An aspartate on a surface loop, with a second aspartate two residues away, formed the acidic center of the site studied on this carbonic anhydrase from the Parcubacteria group. A lysine-bearing loop lay to one side, and a helix ending in adjacent phenylalanines to the other. All structures and outcomes described here were computed, by predicting each complex and scoring its interface, and none was measured.

Target sequence: MKKHTCKNFIIHCIDFRFQKAHEELISKLGINYGDFDRVAVAGGAGNFEQLRTHAEISNRLHDTDTVILTIHEDCGAGAKKEDFTKAKEIANEFFSQVKLVHINLDGSIEEL

Starting sequence of the 65-residue minibinder: QPKIDFEELSPIEQIAVEVYVNGDRDNAIAFFMANGYSEEQAKASEKRIKNAVIEMNKKAMRAAQ

Folding the sequences together gives this model.
Amino acid sequence: MKKHTCKNFIIHCIDFRFQKAHEELISKLGINYGDFDRVAVAGGAGNFEQLRTHAEISNRLHDTDTVILTIHEDCGAGAKKEDFTKAKEIANEFFSQVKLVHINLDGSIEEL
Amino acid sequence: QPKIDFEELSPIEQIAVEVYVNGDRDNAIAFFMANGYSEEQAKASEKRIKNAVIEMNKKAMRAAQ
Repeated sequence: MKKHTCKNFIIHCIDFRFQKAHEELISKLGINYGDFDRVAVAGGAGNFEQLRTHAEISNRLHDTDTVILTIHEDCGAGAKKEDFTKAKEIANEFFSQVKLVHINLDGSIEEL
Repeated sequence: QPKIDFEELSPIEQIAVEVYVNGDRDNAIAFFMANGYSEEQAKASEKRIKNAVIEMNKKAMRAAQ
């Protein structure tokens, strides 16, 4: 039977400056290709409507267990570290494990 | 998502929560199968314990208010 599930869901911003940091994060967390859903939206995890929409889909269709919520420094869409509180509340509706990740302008990755 | 409280889980399912939390869903499925569950039954039981863990996390978050 073909695999139709994955363990991880990652949401991050569309901001082109952070492409390398996102790949480094996925590698650092030990997440393999074929084992995560990925959404890029303005504001990343601070985009609550898009987070909720795709978290529901990922959980329902792929039985995803872990979400990686990312927000980056200097977000033009206005996402800030304070948004993790509500993002985590939304994520806890669908996932058994939630990881909070803030990415700085220098590319450094802060796991909260 | 079905709301399942930890106390609603069978004794073996309650043990499986620890296996799940300390590993991943594959570890929990293997645990159930080692205890006589078919693969289909093990997957269904894993989904039940996932929902229970979600409820436990929600309760813990509210309590930390």

Each design was made from, and compared with, the best one so far, called the working design.

The first design was Q1K/D26E. Binder Gln1 had hydrogen-bonded to target Asn59, and Asp26 in the binder's second helix had formed a salt bridge with target Lys7. The pair scored below the starting design. No reliable binding mode emerged, even though glutamate preserved the negative charge, and neither substitution could be singled out.

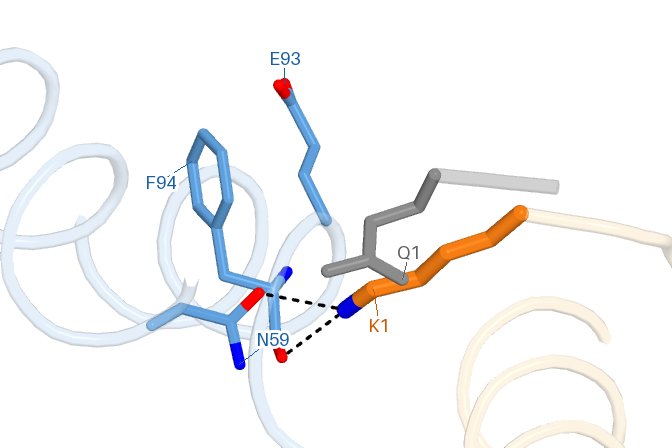
Q1K near target Asn59, Glu93 and Phe94, with the old side chain in gray, the new one in orange and target residues in blue. Here and below, any dashes link polar atoms that lie close in one sampled model; a bond that most other predictions lack is treated as absent in the text.

K47E/I54M altered the binder's third helix, where Lys47 had grazed target Asp63 and Ile54 had rested against target Phe95 and Ser96. It was computed to be strongly unfavorable. The binder could not be placed with confidence. Glutamate may have been repelled by the acidic loop, and flexible methionine may have fitted less well than branched isoleucine.

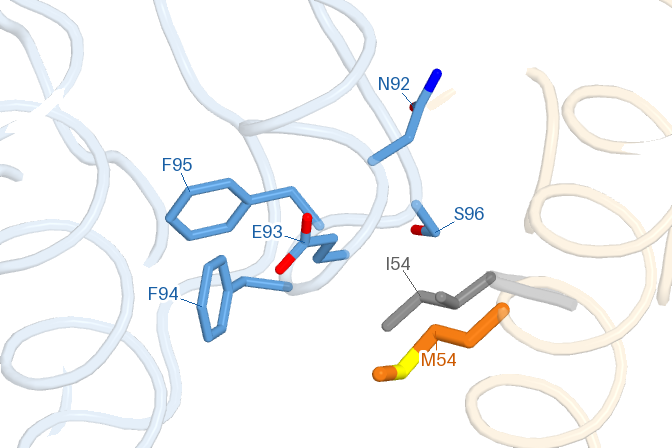
I54M beside target Phe94, Phe95 and Ser96.

K47E/I54S replaced the same lysine near target Asp63 and put a small polar residue where Ile54 had met target Phe95 and Ser96. This design also scored far below the start, with an uncertain pose. Serine would offer little nonpolar surface, but the shared K47E could have accounted for both results.

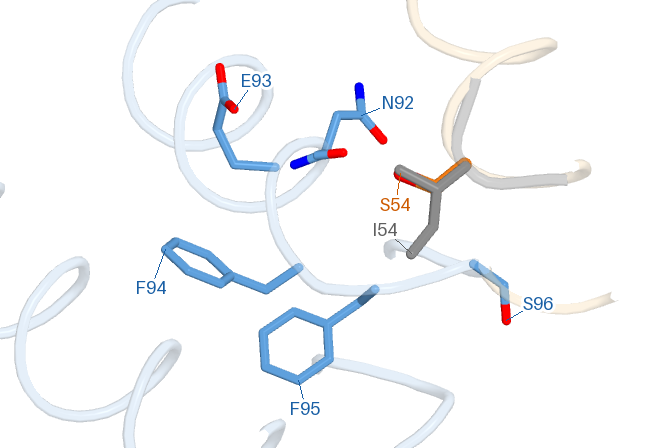
I54S laid onto the earlier pose, near target Phe95 and Ser96.

In R25Q/V53A, the binder's most connected residue was exchanged. Arg25, in the second helix, had formed salt bridges with target Asp63 and Asp65 and hydrogen bonds to target Thr5 and the backbone of Cys6 and Asp63. Binder Val53 had lain against target Ser96. The change was computed to be highly unfavorable, and no dependable complex was predicted. Glutamine lacked the charge to pair with the aspartates, while alanine probably reduced packing.

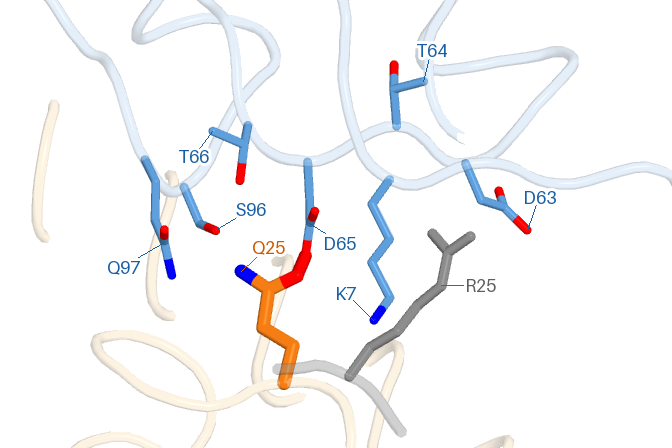
R25Q with target Lys7, Asp63, Thr64 and Asp65.

R25N/E46D combined replacement of that arginine with a shortening of binder Glu46, whose negative charge had sat in the third helix close to target Asp63 and Asp65. The result fell far below the working design. Contacts could not be assigned reliably, but the pair removed a positive charge and kept a negative one, plausibly a poor match for the acidic loop.

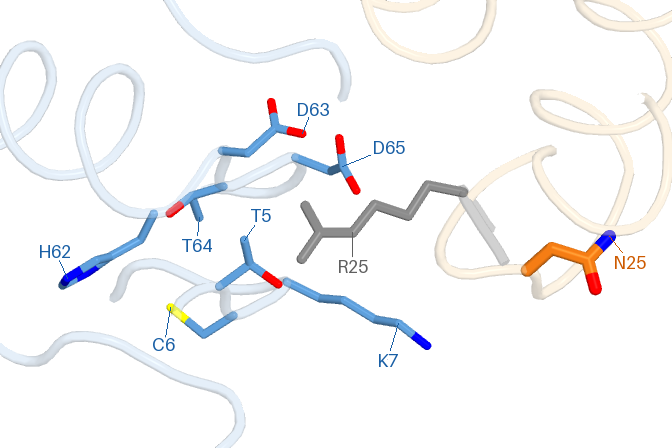
R25N superimposed on the earlier pose, near target Cys6, Asp63 and Asp65.

R25F/D26L placed hydrophobic residues where binder Arg25 had paired with the target aspartates and Asp26 with target Lys7. A strongly unfavorable effect was computed. The pose was unresolved, perhaps because neither new side chain could form salt bridges or hydrogen bonds with this polar surface.

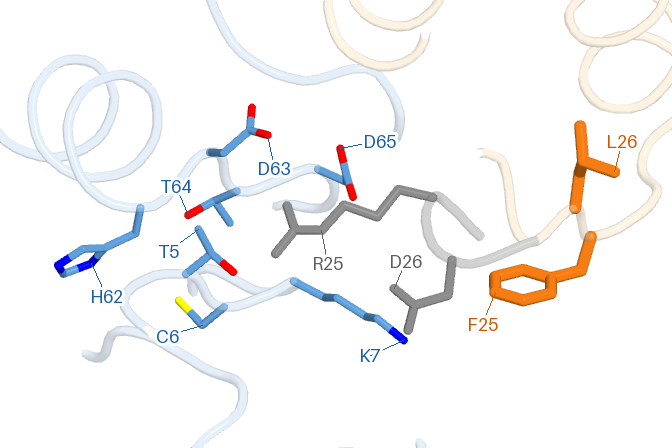
R25F/D26L laid onto the earlier pose, with target Lys7, Asp63 and Asp65.

R25L/K50Q changed both binder residues that had formed salt bridges with target Asp63. Lys50, in the third helix, had also hydrogen-bonded to target Asn59 and the Thr64 backbone. The design scored far below the start and lacked a credible placement. The likely cost was leaving the acidic loop without either positive partner.

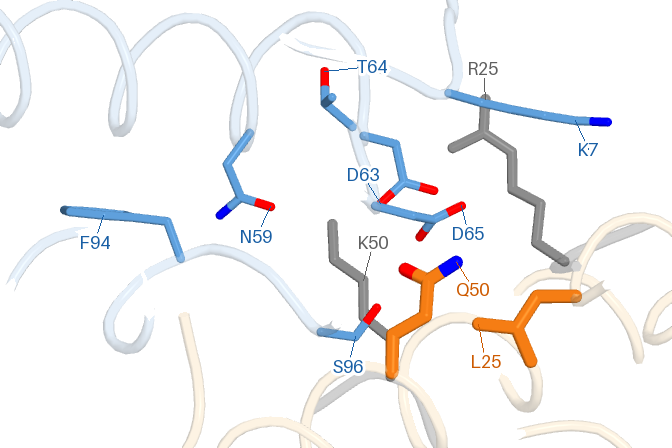
R25L/K50Q overlaid on the earlier pose, near target Asn59, Asp63, Thr64 and Asp65.

R25K/M61F exchanged the arginine at the target aspartates for another basic residue and replaced binder Met61, which had lain along target Lys88, Glu89 and Asn92 near the end of the third helix. This combination was computed to be very unfavorable. With no trustworthy pose, the cause was unclear, but a positive charge at position 25 was evidently not sufficient.

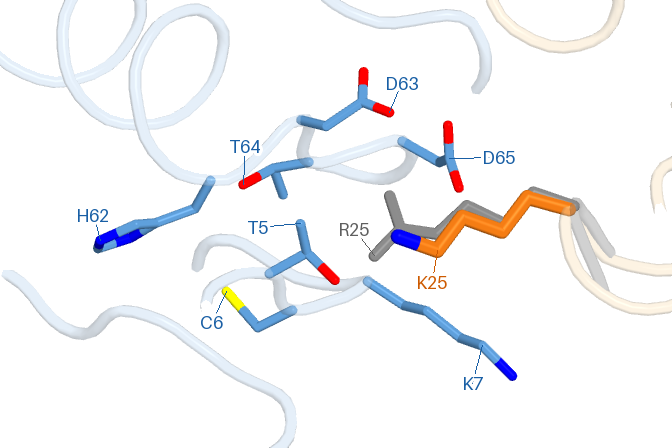
R25K laid onto the earlier pose, beside target Thr5, Cys6, Asp63 and Asp65.

R25V/I54L acted on two parts of the site, the aspartates held by binder Arg25 and the Phe95 and Ser96 surface covered by binder Ile54. It scored far below the working design, again without a settled binding mode. Valine offered neither reach nor charge, which may have hidden any effect of leucine's different branching.

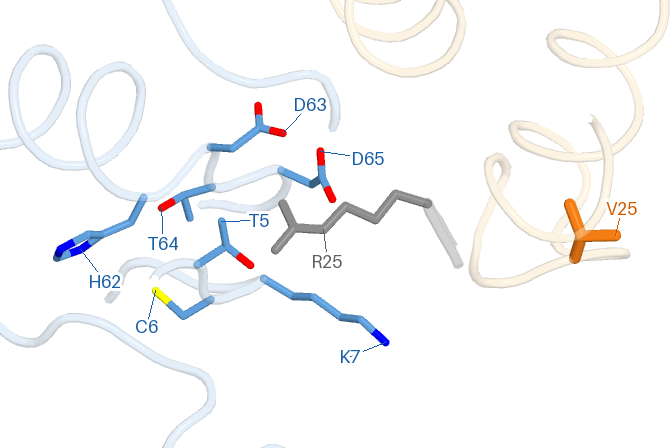
R25V superimposed on the earlier pose, with target Cys6, Asp63 and Asp65.

R25K/E46R changed two binder residues facing target Asp63 and Asp65, the arginine that had paired with them and the glutamate that had shared their charge. The pair was computed to be favorable and became the working design. Arg46 took over the salt bridges to both aspartates. Lys25 kept the hydrogen bonds to the target Cys6 and Asp63 backbone and lay against target Lys7 and Asp65. Turning repulsion into attraction at position 46 was the likely benefit, although this comparison did not separate the substitutions.

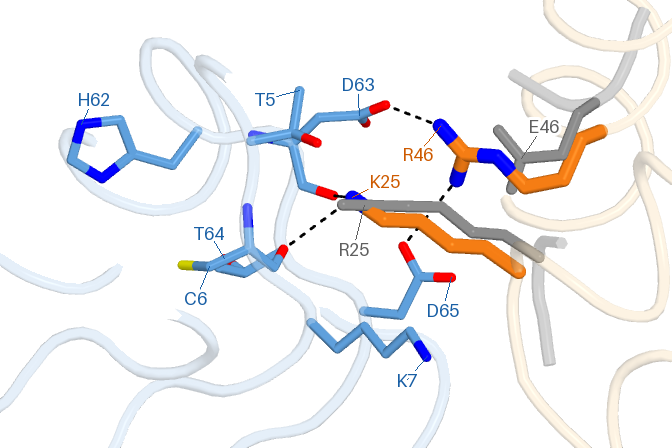
R25K/E46R with target Cys6, Lys7, Asp63 and Asp65.

D24H/D26Q replaced binder Asp24, in the loop before the second helix, and nearby Asp26. Both had leaned on target Lys7 and formed salt bridges with it. The design scored far below the new working design. His24 still touched Lys7, but Gln26 made no lasting contact and binder Lys25 slipped off that lysine. New hydrogen bonds from binder Gln1 to target Asn59 and from Lys25 to target Thr5 apparently could not offset the lost charge pairing.

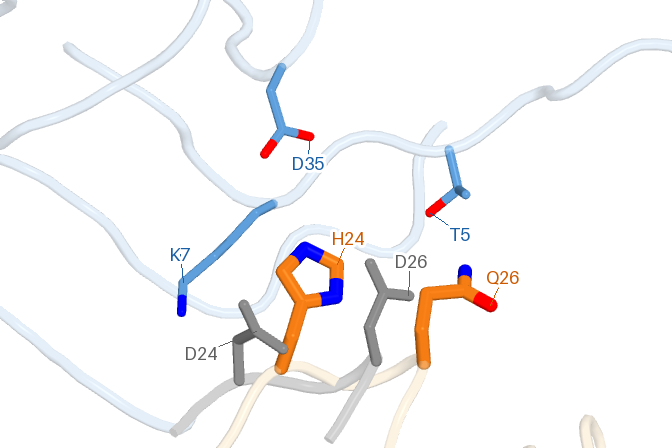
D24H/D26Q near target Thr5, Lys7 and Asp35.

K50E/M61V reversed the charge of binder Lys50, which by then paired with target Asp65 and hydrogen-bonded to Asn59 and the Thr64 and Phe94 backbone. It also shortened binder Met61, beside target Lys88, Glu89 and Asn92. The computed effect was strongly unfavorable, and the pose became unreliable. Glutamate probably repelled the acidic loop, and valine may have been too short to reach the target helix.

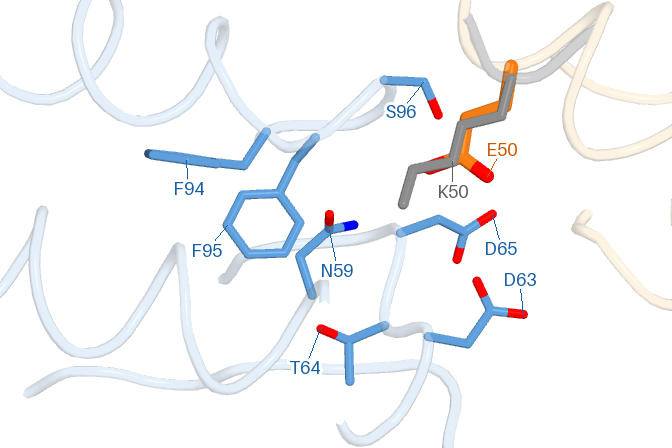
K50E among target Asn59, Asp63, Thr64, Asp65 and Phe94.

Y20P replaced a tyrosine in the binder's first helix that had both packed against and hydrogen-bonded to target Asp65 and Ser96. On its own, this substitution scored below the working design. Pro20 made no persistent contact, while binder Lys25 gained hydrogen bonds to the target His62 backbone and, through its own backbone, to Asp65. Losing the ring and hydroxyl probably outweighed these gains, and proline may also have strained the helix.

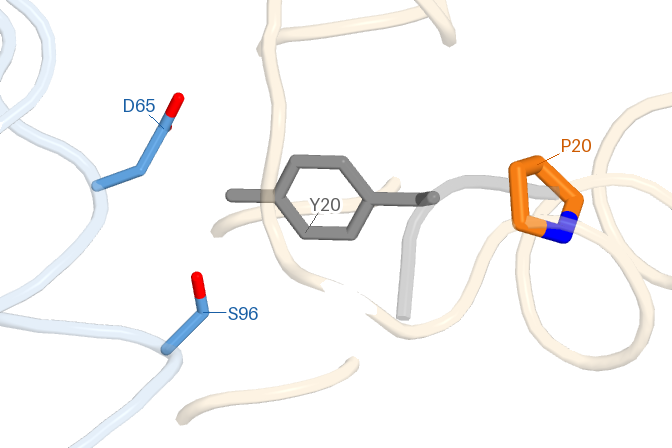
Y20P beside target Asp65 and Ser96.

M61F was then made alone, at the binder methionine lying on target Lys88, Glu89 and Asn92. It was computed to be favorable and was carried forward with R25K/E46R. Phe61 covered target Thr85, Lys88 and Glu89, and binder Lys50 gained packing against target Asp65. The flat ring probably suited the nonpolar stems of these helix side chains. This design differed from the much poorer R25K/M61F only by E46R, which showed the importance of Arg46 in that background.

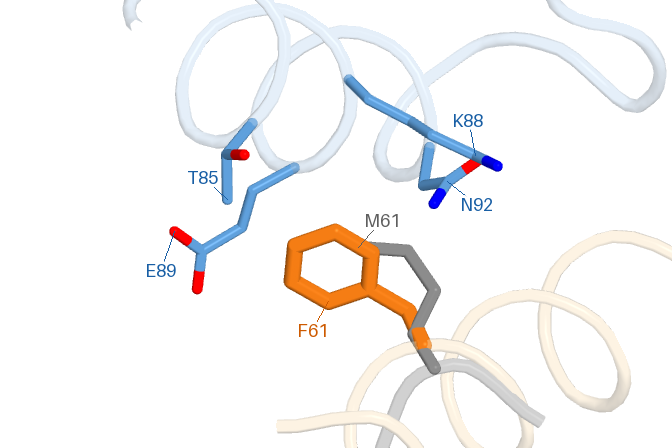
M61F against target Thr85, Lys88, Glu89 and Asn92.

I54Y introduced an aromatic residue where binder Ile54 had nestled against target Phe94, Phe95 and Ser96. The design scored far below the working design. No convincing complex was predicted, suggesting that tyrosine was too bulky or too polar for a spot that accommodated isoleucine.

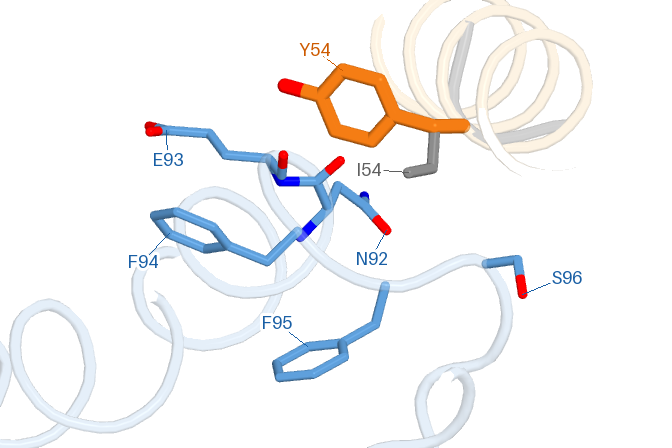
I54Y laid onto the earlier pose, near target Phe94, Phe95 and Ser96.

Y20P/K43I removed the binder tyrosine from target Asp65 and Ser96 along with binder Lys43, which had sat near the like-charged target Lys3. Together they were computed to be unfavorable. Neither new residue held a target contact. Binder Lys25 gained a hydrogen bond to the target His62 backbone, but Lys50 lost its salt bridge and packing with target Asp65. Any relief of repulsion at Lys3 seemed too small to cover these losses.

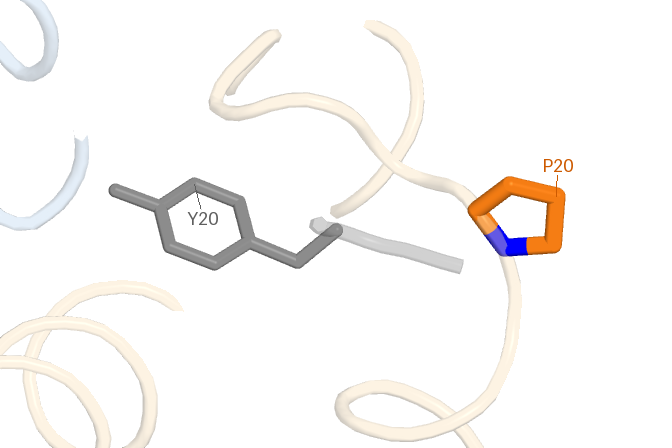
Y20P, with the old binder laid onto the new pose and no target residue close enough to be drawn.

I15K placed a charge in the binder's first helix, at an isoleucine that had made no regular contact with the target. It scored about level with the working design and was not kept. Lys15 likewise stayed clear of the target, consistent with a position outside the interface.

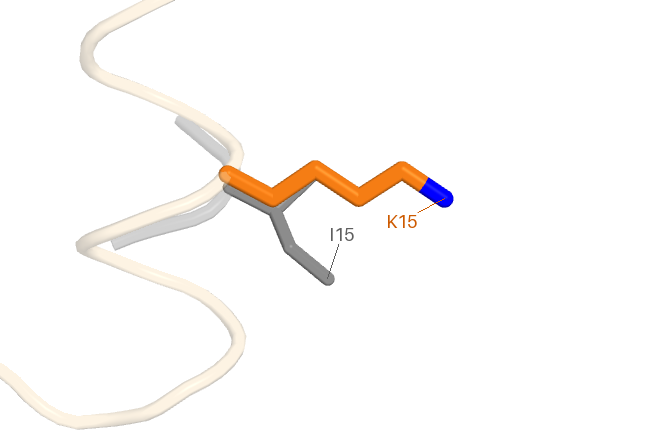
I15K, with no target residue near enough to be shown.

Y20W put a larger ring in place of the binder tyrosine that had bonded to target Asp65 and Ser96. The substitution was computed to be unfavorable. Trp20 only brushed those residues, and binder Lys50 no longer packed against Asp65. Together with the proline result, this suggested that tyrosine's hydroxyl and fit mattered more than aromatic bulk.

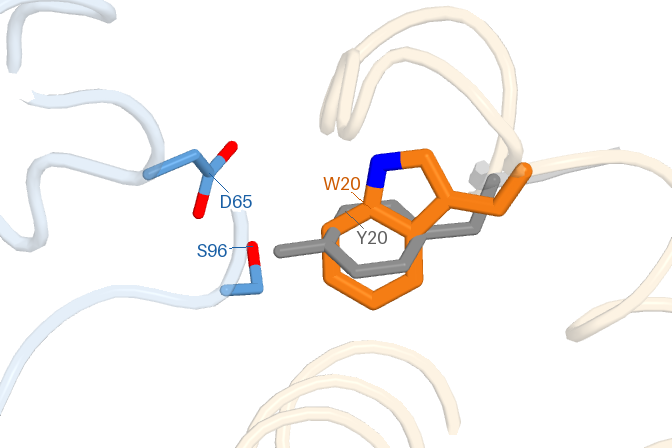
Y20W next to target Asp65 and Ser96.

The best design overall carried R25K/E46R/M61F. It scored far above the starting design, and its interface was predicted with confidence.

Final sequence: QPKIDFEELSPIEQIAVEVYVNGDKDNAIAFFMANGYSEEQAKASRKRIKNAVIEMNKKAFRAAQ

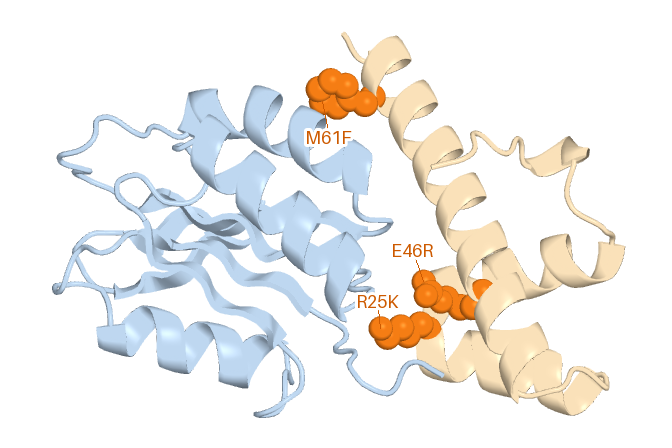
The whole final complex, with the target in pale blue, the binder in pale orange and side chains that differ from the start as orange spheres.

The predictions favored a binder that matched the target's charges locally. Target Asp63 and Asp65 were best served by long basic side chains, with binder Arg46 and Lys50 forming salt bridges and Lys25 bonding to the nearby target backbone. Target Lys7 called for the opposite charge, supplied by binder Asp24 and Asp26. Tyrosine at binder position 20 linked target Asp65 to Ser96, where binder Val53 and Asn57 added packing and a backbone hydrogen bond. Compact, nonpolar Ile54 suited target Phe94 and Phe95, and phenylalanine at position 61 suited the helix surface at target Thr85, Lys88 and Glu89, at least with Arg46 present.

The predictions argued against acidic residues facing the aspartate loop, neutralizing both partners of target Lys7, proline or tryptophan at binder position 20, and tyrosine at 54. Uncharged residues at 25 or 50 also fared poorly, although they were only ever tested alongside another substitution.